Engineer: The target is an AsnC family transcriptional regulator from Chloroflexota.

Target sequence: MLKEILKILESDARTTPRQIATMTGSTVEEVNRLISEAEKGRIILKYKTAVNWDSVEDEQVWALIEVKVKPEPEAGFDSIAGRIAQYEQVRSLYLASGTYDLLLVVMGKTERVVADFVAQNLAHIEGVQGTVTHFVLKRYKEDGEILEGVEGVKRQQVVL

Starting binder: DEDEEEREEFKELYDELMDEAFEFFEERGRAHEAAREFQSIADMRTPEEVKEAKEEFEEYKEEFDEELEEEQ

The two are predicted to dock like this:
Amino acid sequence: MLKEILKILESDARTTPRQIATMTGSTVEEVNRLISEAEKGRIILKYKTAVNWDSVEDEQVWALIEVKVKPEPEAGFDSIAGRIAQYEQVRSLYLASGTYDLLLVVMGKTERVVADFVAQNLAHIEGVQGTVTHFVLKRYKEDGEILEGVEGVKRQQVVL
Amino acid sequence: DEDEEEREEFKELYDELMDEAFEFFEERGRAHEAAREFQSIADMRTPEEVKEAKEEFEEYKEEFDEELEEEQ
């Protein structure tokens, strides 16, 4: 039941408890209880709106940053990840398999602001050994939503 | 203590290079290209790396202007 409610809300957070109850074959009271419990237990972290900021000409700069770290003897990667997570510029932070250890998604007003964060803040965090910064030139899809039509790229017909 | 002095030198050199690079591209209407061309500046760690990059950037500026003239 809870997982079904969460999927409905993740798809459209404006879905009302009455609508959810109808969709799941439950009562409004049960739906409200489960949602409230999920909020209190931090299963539901927040409600937010997905916004196509490019369409409203918001000049934000995004970067994907590969970070190589020296894990701590007892805390491993968690201690350094915790220190990095404190920076508001860091919008996502992942421990990744492969050639680097952490992957950051960072946002700032300008490319200079992002570069300054990397060179002056991130680089000085204990345990950070190196970074590879990739500025995002265009976002085509975010959180499952297509943000921009692909101008200059024609849609290919599927020939089966 | 020496680490603090090195960090201050790095910051001074880094700020100078970044200002010069963004001014260069902004004057030419190409501010986005600064980010693409010098993303490695963001990943630099030492004053020596910045000094090498400043030398490379001077050479790059000449090549960039030559290419721009050819496009026009």

Analyst: All structures and outcomes here are computed predictions about the binding interface, not measurements.

Engineer: In the first trial, would R30→A make the binder hold the target more firmly?

Analyst: No, about as firmly as before, by prediction. Position 30 lies in a binder loop and has no steady target contact with either side chain. The binder's R45 trades a hydrogen bond to the backbone of target A123 for one to T131. The parent sequence, meaning the best design so far, stays unchanged.

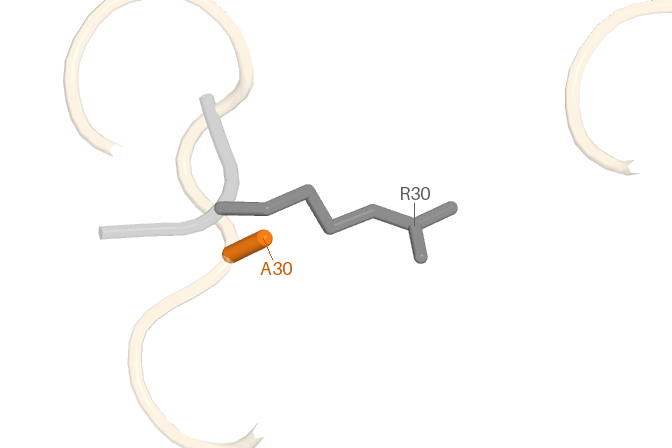
R30→A, with the old side chain gray and the new one orange; target residues, blue in these close-ups, are too distant to appear. Throughout, dashed lines are the polar contacts of just the one model drawn; a bond that most other predictions lack is treated as absent in the text.

Engineer: If D43→E were built, would it beat the parent sequence?

Analyst: Probably not; it is predicted to fall short. From the binder's second helix, D43 lies against the target strand at T131, V132 and T133, hydrogen-bonding to both threonines and the T133 backbone. The glutamate variant has no reliable placement. Its charge is the same, so the extra length is the likely problem.

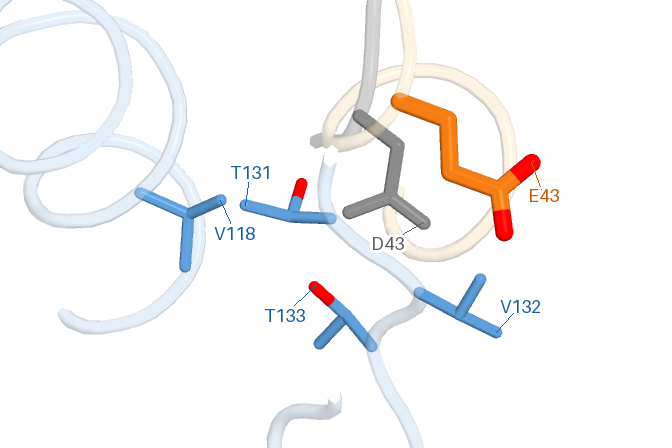
D43→E, laid onto the earlier pose, with target V118, T131, V132 and T133.

Engineer: Gain, loss or no change from Q39→A?

Analyst: A predicted gain, and it enters the parent sequence. Alanine touches target T133 and F135 just as glutamine does, though binder F10 eases away from target A119. A small, helix-friendly residue may fill this spot more economically than a flexible polar one.

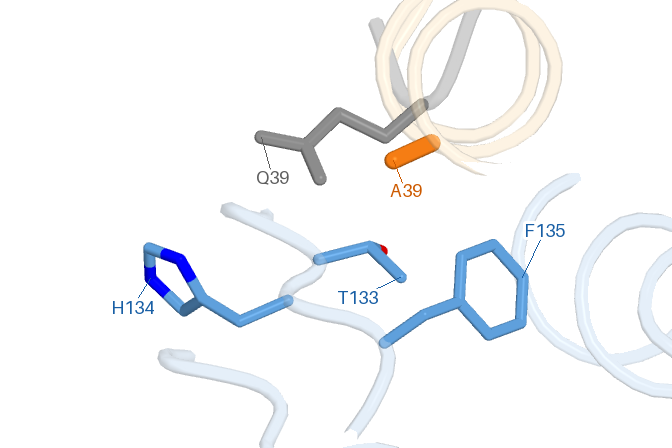
Q39→A beside target T133, H134 and F135.

Engineer: Does a variant with A39→H, A42→V and R45→L retain less affinity?

Analyst: Yes, far less is predicted, and its position on the target becomes uncertain. In the parent, A39 meets target T133 and F135, A42 meets A115 and V118, and R45 reaches A123 and T131. Enlarging both alanines could crowd the interface, but no single mutation can be blamed.

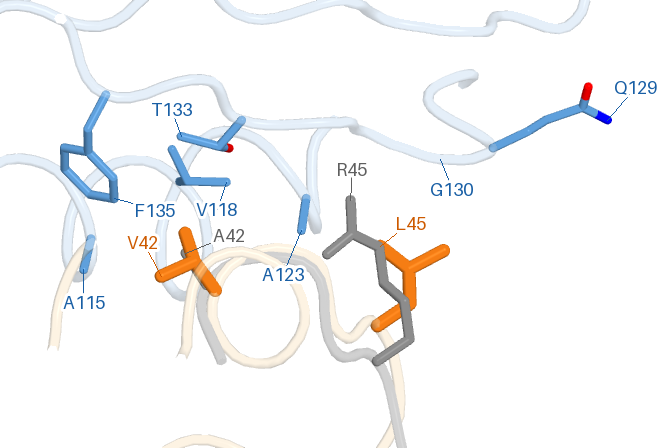
A42→V and R45→L, with target A115, V118, A123, Q129, G130, T133 and F135.

Engineer: Would R45→E alone give a firmer hold?

Analyst: No, a weaker one is expected. Arginine, in the loop after the second helix, rests on target A123 and hydrogen-bonds to T131. Glutamate only grazes Q129 and G130, perhaps because it is shorter and cannot donate hydrogen bonds.

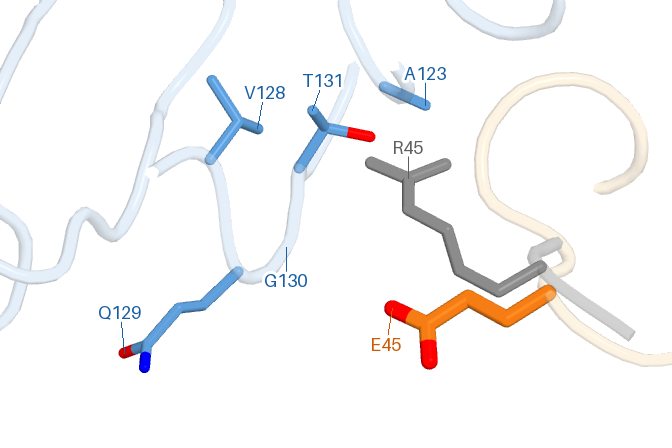
R45→E near target A123 and V128 through T131.

Engineer: Would F10→M, M18→Y and A42→N together outdo the parent?

Analyst: Probably not; the prediction falls far short, with no dependable binding arrangement. On the parent's first helix, F10 brushes target A119 and M18 lies against R112. Asparagine may be too large and polar where A42 meets target A115 and V118, but its effect isn't isolated.

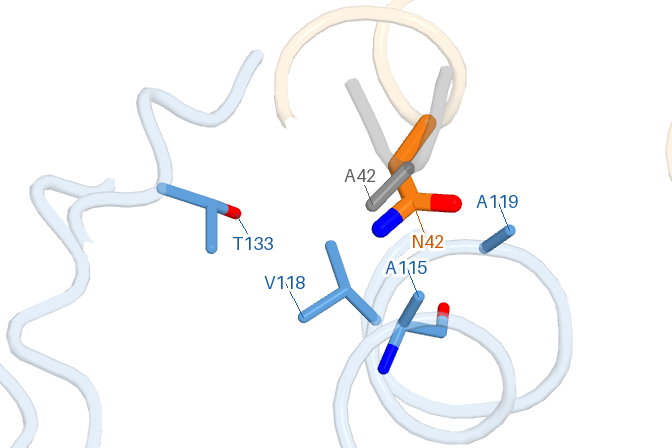
A42→N, laid onto the earlier pose, with target A115, V118, A119 and T133.

Engineer: Is A39→P a gain, a loss or no change?

Analyst: A large predicted loss, leaving no trustworthy pose. Proline lacks the backbone hydrogen a helix needs, so it probably distorts the stretch that sets A39 against target T133 and F135.

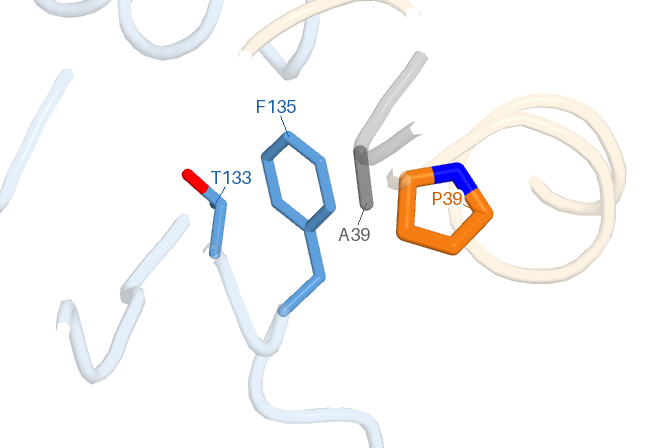
A39→P beside target T133 and F135.

Engineer: Does A42→G retain less affinity than the parent?

Analyst: Yes, less in the model. Alanine's contact with target A115 and V118 gives way to a backbone hydrogen bond with A119. Binder F22 and H32 pick up target R112 and E111, respectively, but F38 loses E111 and F135, and A39 loses T133. The methyl group seems to help seat the whole helix.

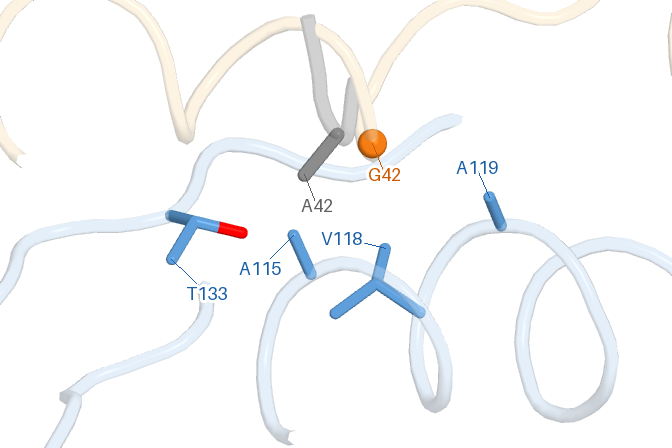
A42→G with target A115, V118, A119 and T133.

Engineer: With D43→S, would the binder hold on more firmly?

Analyst: No, less firmly, the prediction says. Serine scarcely reaches target T131, aspartate's hydrogen bonds disappear, and binder R45 comes off target A123. Taken with the glutamate result, this suggests the site needs aspartate's particular reach and shape.

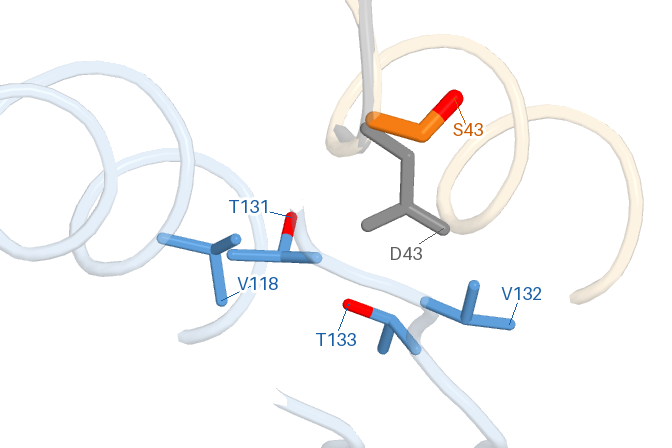
D43→S with target V118, T131, V132 and T133.

Engineer: Would a binder with F38→W, A39→D and A42→E beat the parent?

Analyst: Probably not; it is predicted to trail far behind and cannot be placed with confidence. F38 normally rests on target E111 and F135. This trial enlarges that ring and puts charges at both closely packed alanines, and any of these could be responsible.

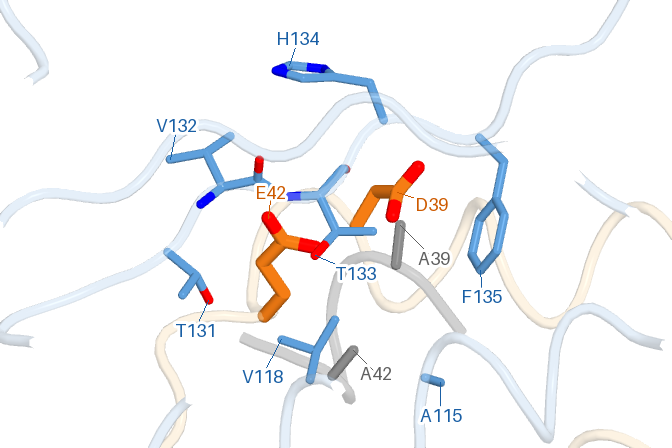
A42→E and A39→D, laid onto the earlier pose, with target A115, V118 and T131 through F135.

Engineer: Gain, loss or no change from M18→W?

Analyst: A computed loss. Tryptophan keeps methionine's contact with target R112 and adds E111 and A115. However, binder R7, Y14 and A42 lose their packing against target H124, D116 and V118, respectively. The bulky ring may push the rest of the interface out of place.

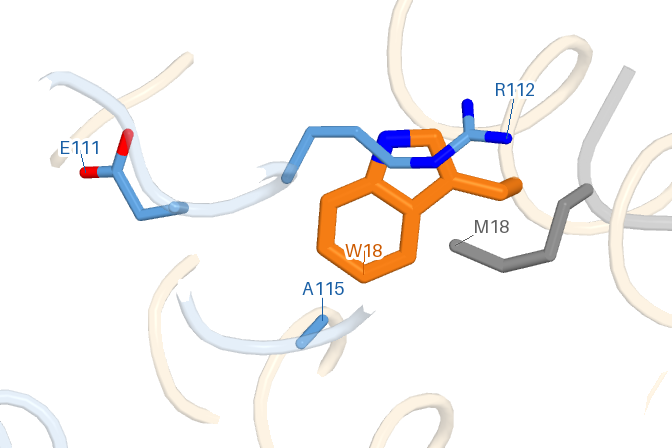
M18→W against target E111, R112 and A115.

Engineer: Does R30→A, now on the parent carrying A39, retain less affinity?

Analyst: No, it is predicted to hold far more, and it joins the parent sequence. Position 30 still has no steady target contact, so the contacts don't explain this. The same mutation made no difference earlier, so its benefit may depend on the background or reflect variability in the predictions.

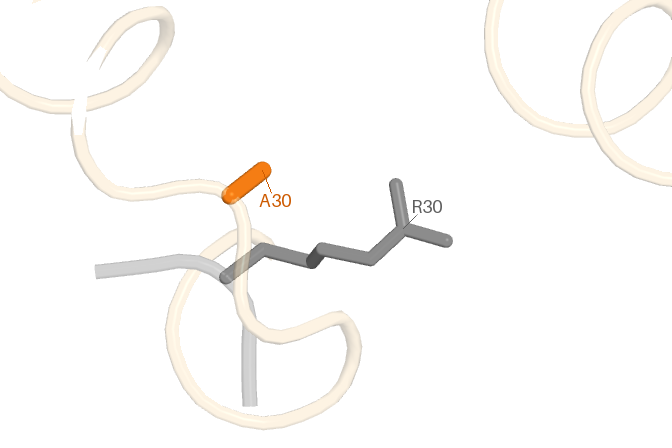
R30→A, with no target residue near enough to draw.

Engineer: Would R45→M tighten the hold?

Analyst: No, the modelled hold is about the same, so arginine stays. In this parent it hydrogen-bonds to the backbone of target A123 and V128. Methionine gives up those bonds but lies along A123, Q129 and G130, while binder D15 gains a hydrogen bond to target Q120. A long side chain can apparently serve here without a positive charge.

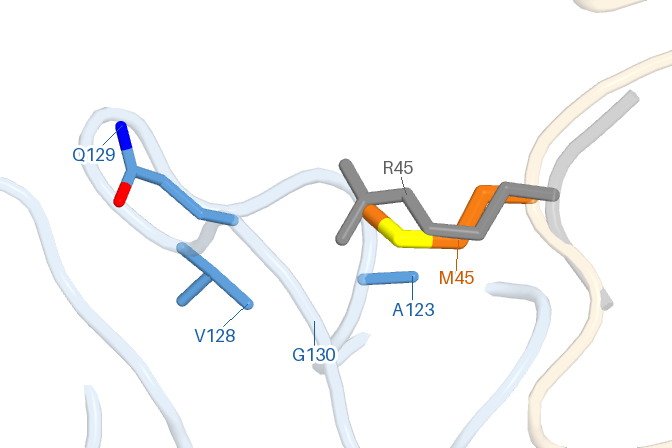
R45→M with target A123, V128, Q129 and G130.

Engineer: If K11→I, Y14→W and A35→M were combined, would they beat the parent?

Analyst: Probably not; they are expected to fall far short. Isoleucine, like lysine, only skims target Q120. Tryptophan touches target A115 and A119 but lacks tyrosine's hydrogen bonds to D116 and the backbone of A115 and D116. Methionine loses alanine's contact with target F135. Binder D15 gains a bond to Q120, evidently not enough. The missing hydroxyl is a plausible cause, though untested alone.

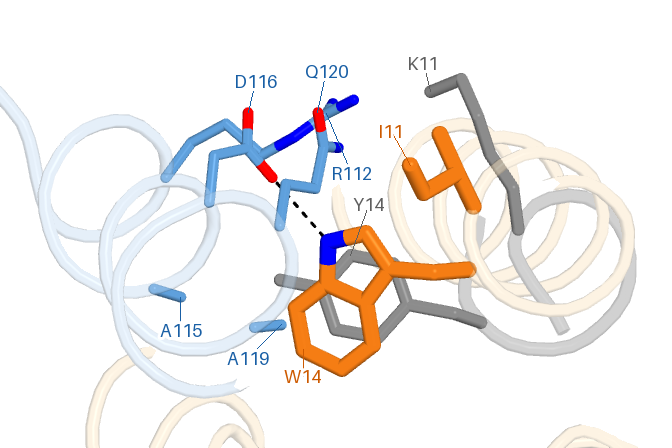
Y14→W and K11→I, with target R112, A115, D116, A119 and Q120.

Engineer: Gain, loss or no change from H32→R, A39→G and R45→N?

Analyst: A loss, by prediction. Arginine keeps histidine's contact with target L137, but glycine hardly meets T133 and F135, and asparagine drops the backbone hydrogen bonds and just brushes A123. Either shortened side chain could account for it.

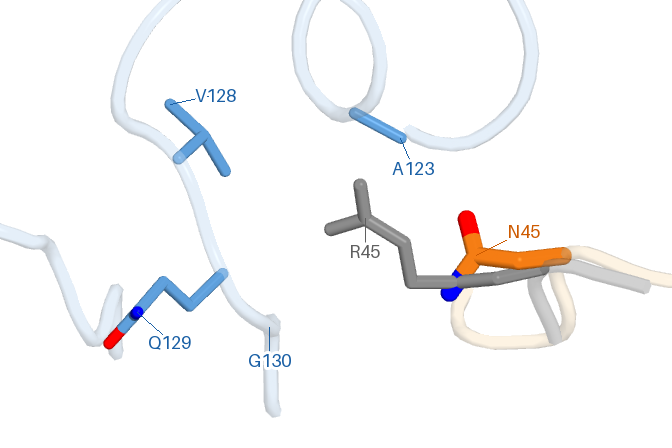
R45→N with target A123, V128, Q129 and G130.

Engineer: Does E33→T retain less affinity?

Analyst: Yes, far less is predicted. Neither residue steadily touches the target, so contacts offer no explanation. Threonine's branched side chain suits helices poorly and might unsettle the start of the binder's second helix.

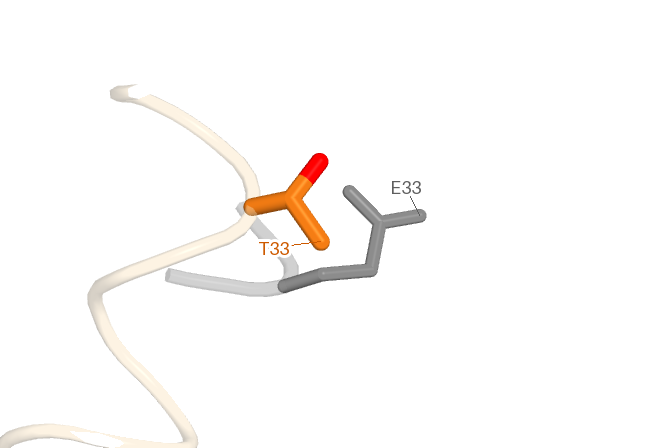
E33→T, with no target residue close enough to show.

Engineer: Would H32→R, A35→L and A39→G give a firmer hold?

Analyst: No, a much weaker one is predicted. Leucine extends alanine's contact with target F135 to E111 and L137, but arginine now only grazes L137, and glycine has little contact with T133 and F135. Leucine might prop the helix away, though the mutations can't be separated.

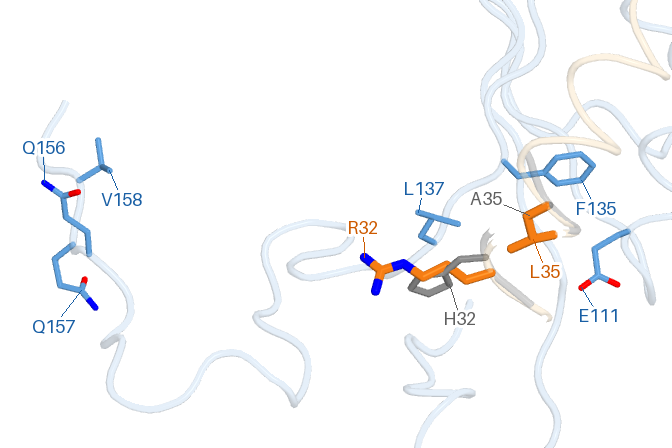
H32→R and A35→L, with target E111, F135, L137 and Q156 through V158.

Engineer: Would F10→H, A31→R and F38→Y together beat the parent?

Analyst: Most likely, yes; the prediction improves, and all three are kept. Histidine only brushes target A119 and Q120, where phenylalanine rests on A119. Position 31 stays out of steady contact, and tyrosine preserves the ring's contact with target E111 and F135. Binder R7 gains a hydrogen bond to target H124, K11 settles against Q120, and R45 shifts its packing from A123 to Q129. The credit belongs to the set.

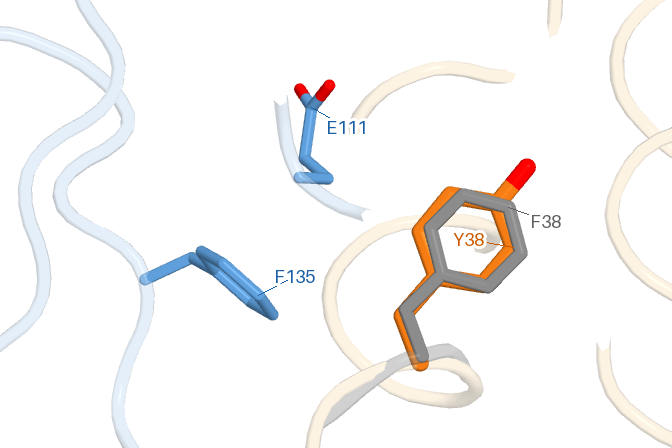
F38→Y against target E111 and F135.

Engineer: Which design is best overall?

Analyst: That one, carrying F10→H, R30→A, A31→R, F38→Y and Q39→A. It is predicted to bind far better than the start, with a confidently modelled interface.

Final binder: DEDEEEREEHKELYDELMDEAFEFFEERGARHEAAREYASIADMRTPEEVKEAKEEFEEYKEEFDEELEEEQ

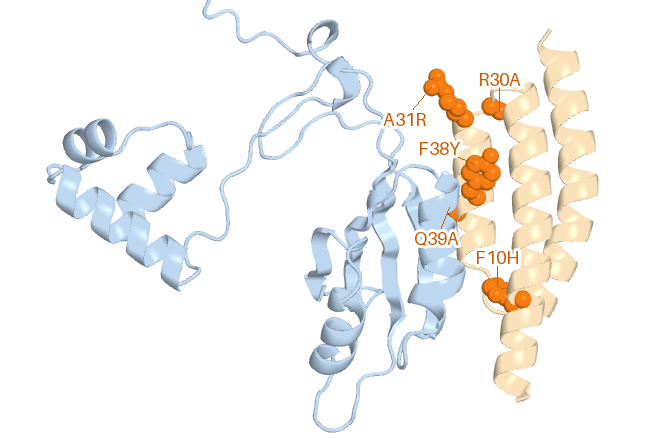
The final complex, with the target pale blue, the binder pale orange and side chains that differ from the start as orange spheres.

Engineer: What does this target want from a binder?

Analyst: The predictions favor aspartate at binder position 43, bonding to target T131 and T133, and alanines at 39 and 42, fitting against T133 and F135 and against A115 and V118. Beside them, the best design uses A35 and an aromatic ring at 38 to cover target F135. Position 45 suits a long side chain, arginine or methionine.

On the first helix, the favored design keeps Y14 bonded to target D116, R7 on H124, and M18 against R112, which also forms salt bridges with binder D15 and D19. Of these, only M18 is varied alone.

The predictions argue against lengthening or shortening D43, proline at 39, glycine at 42, glutamate at 45 and tryptophan at 18. Bulky or charged replacements for the interface alanines also fare badly, though only in combinations. Away from the interface, they favor alanine at 30 alongside A39, and glutamate over threonine at 33.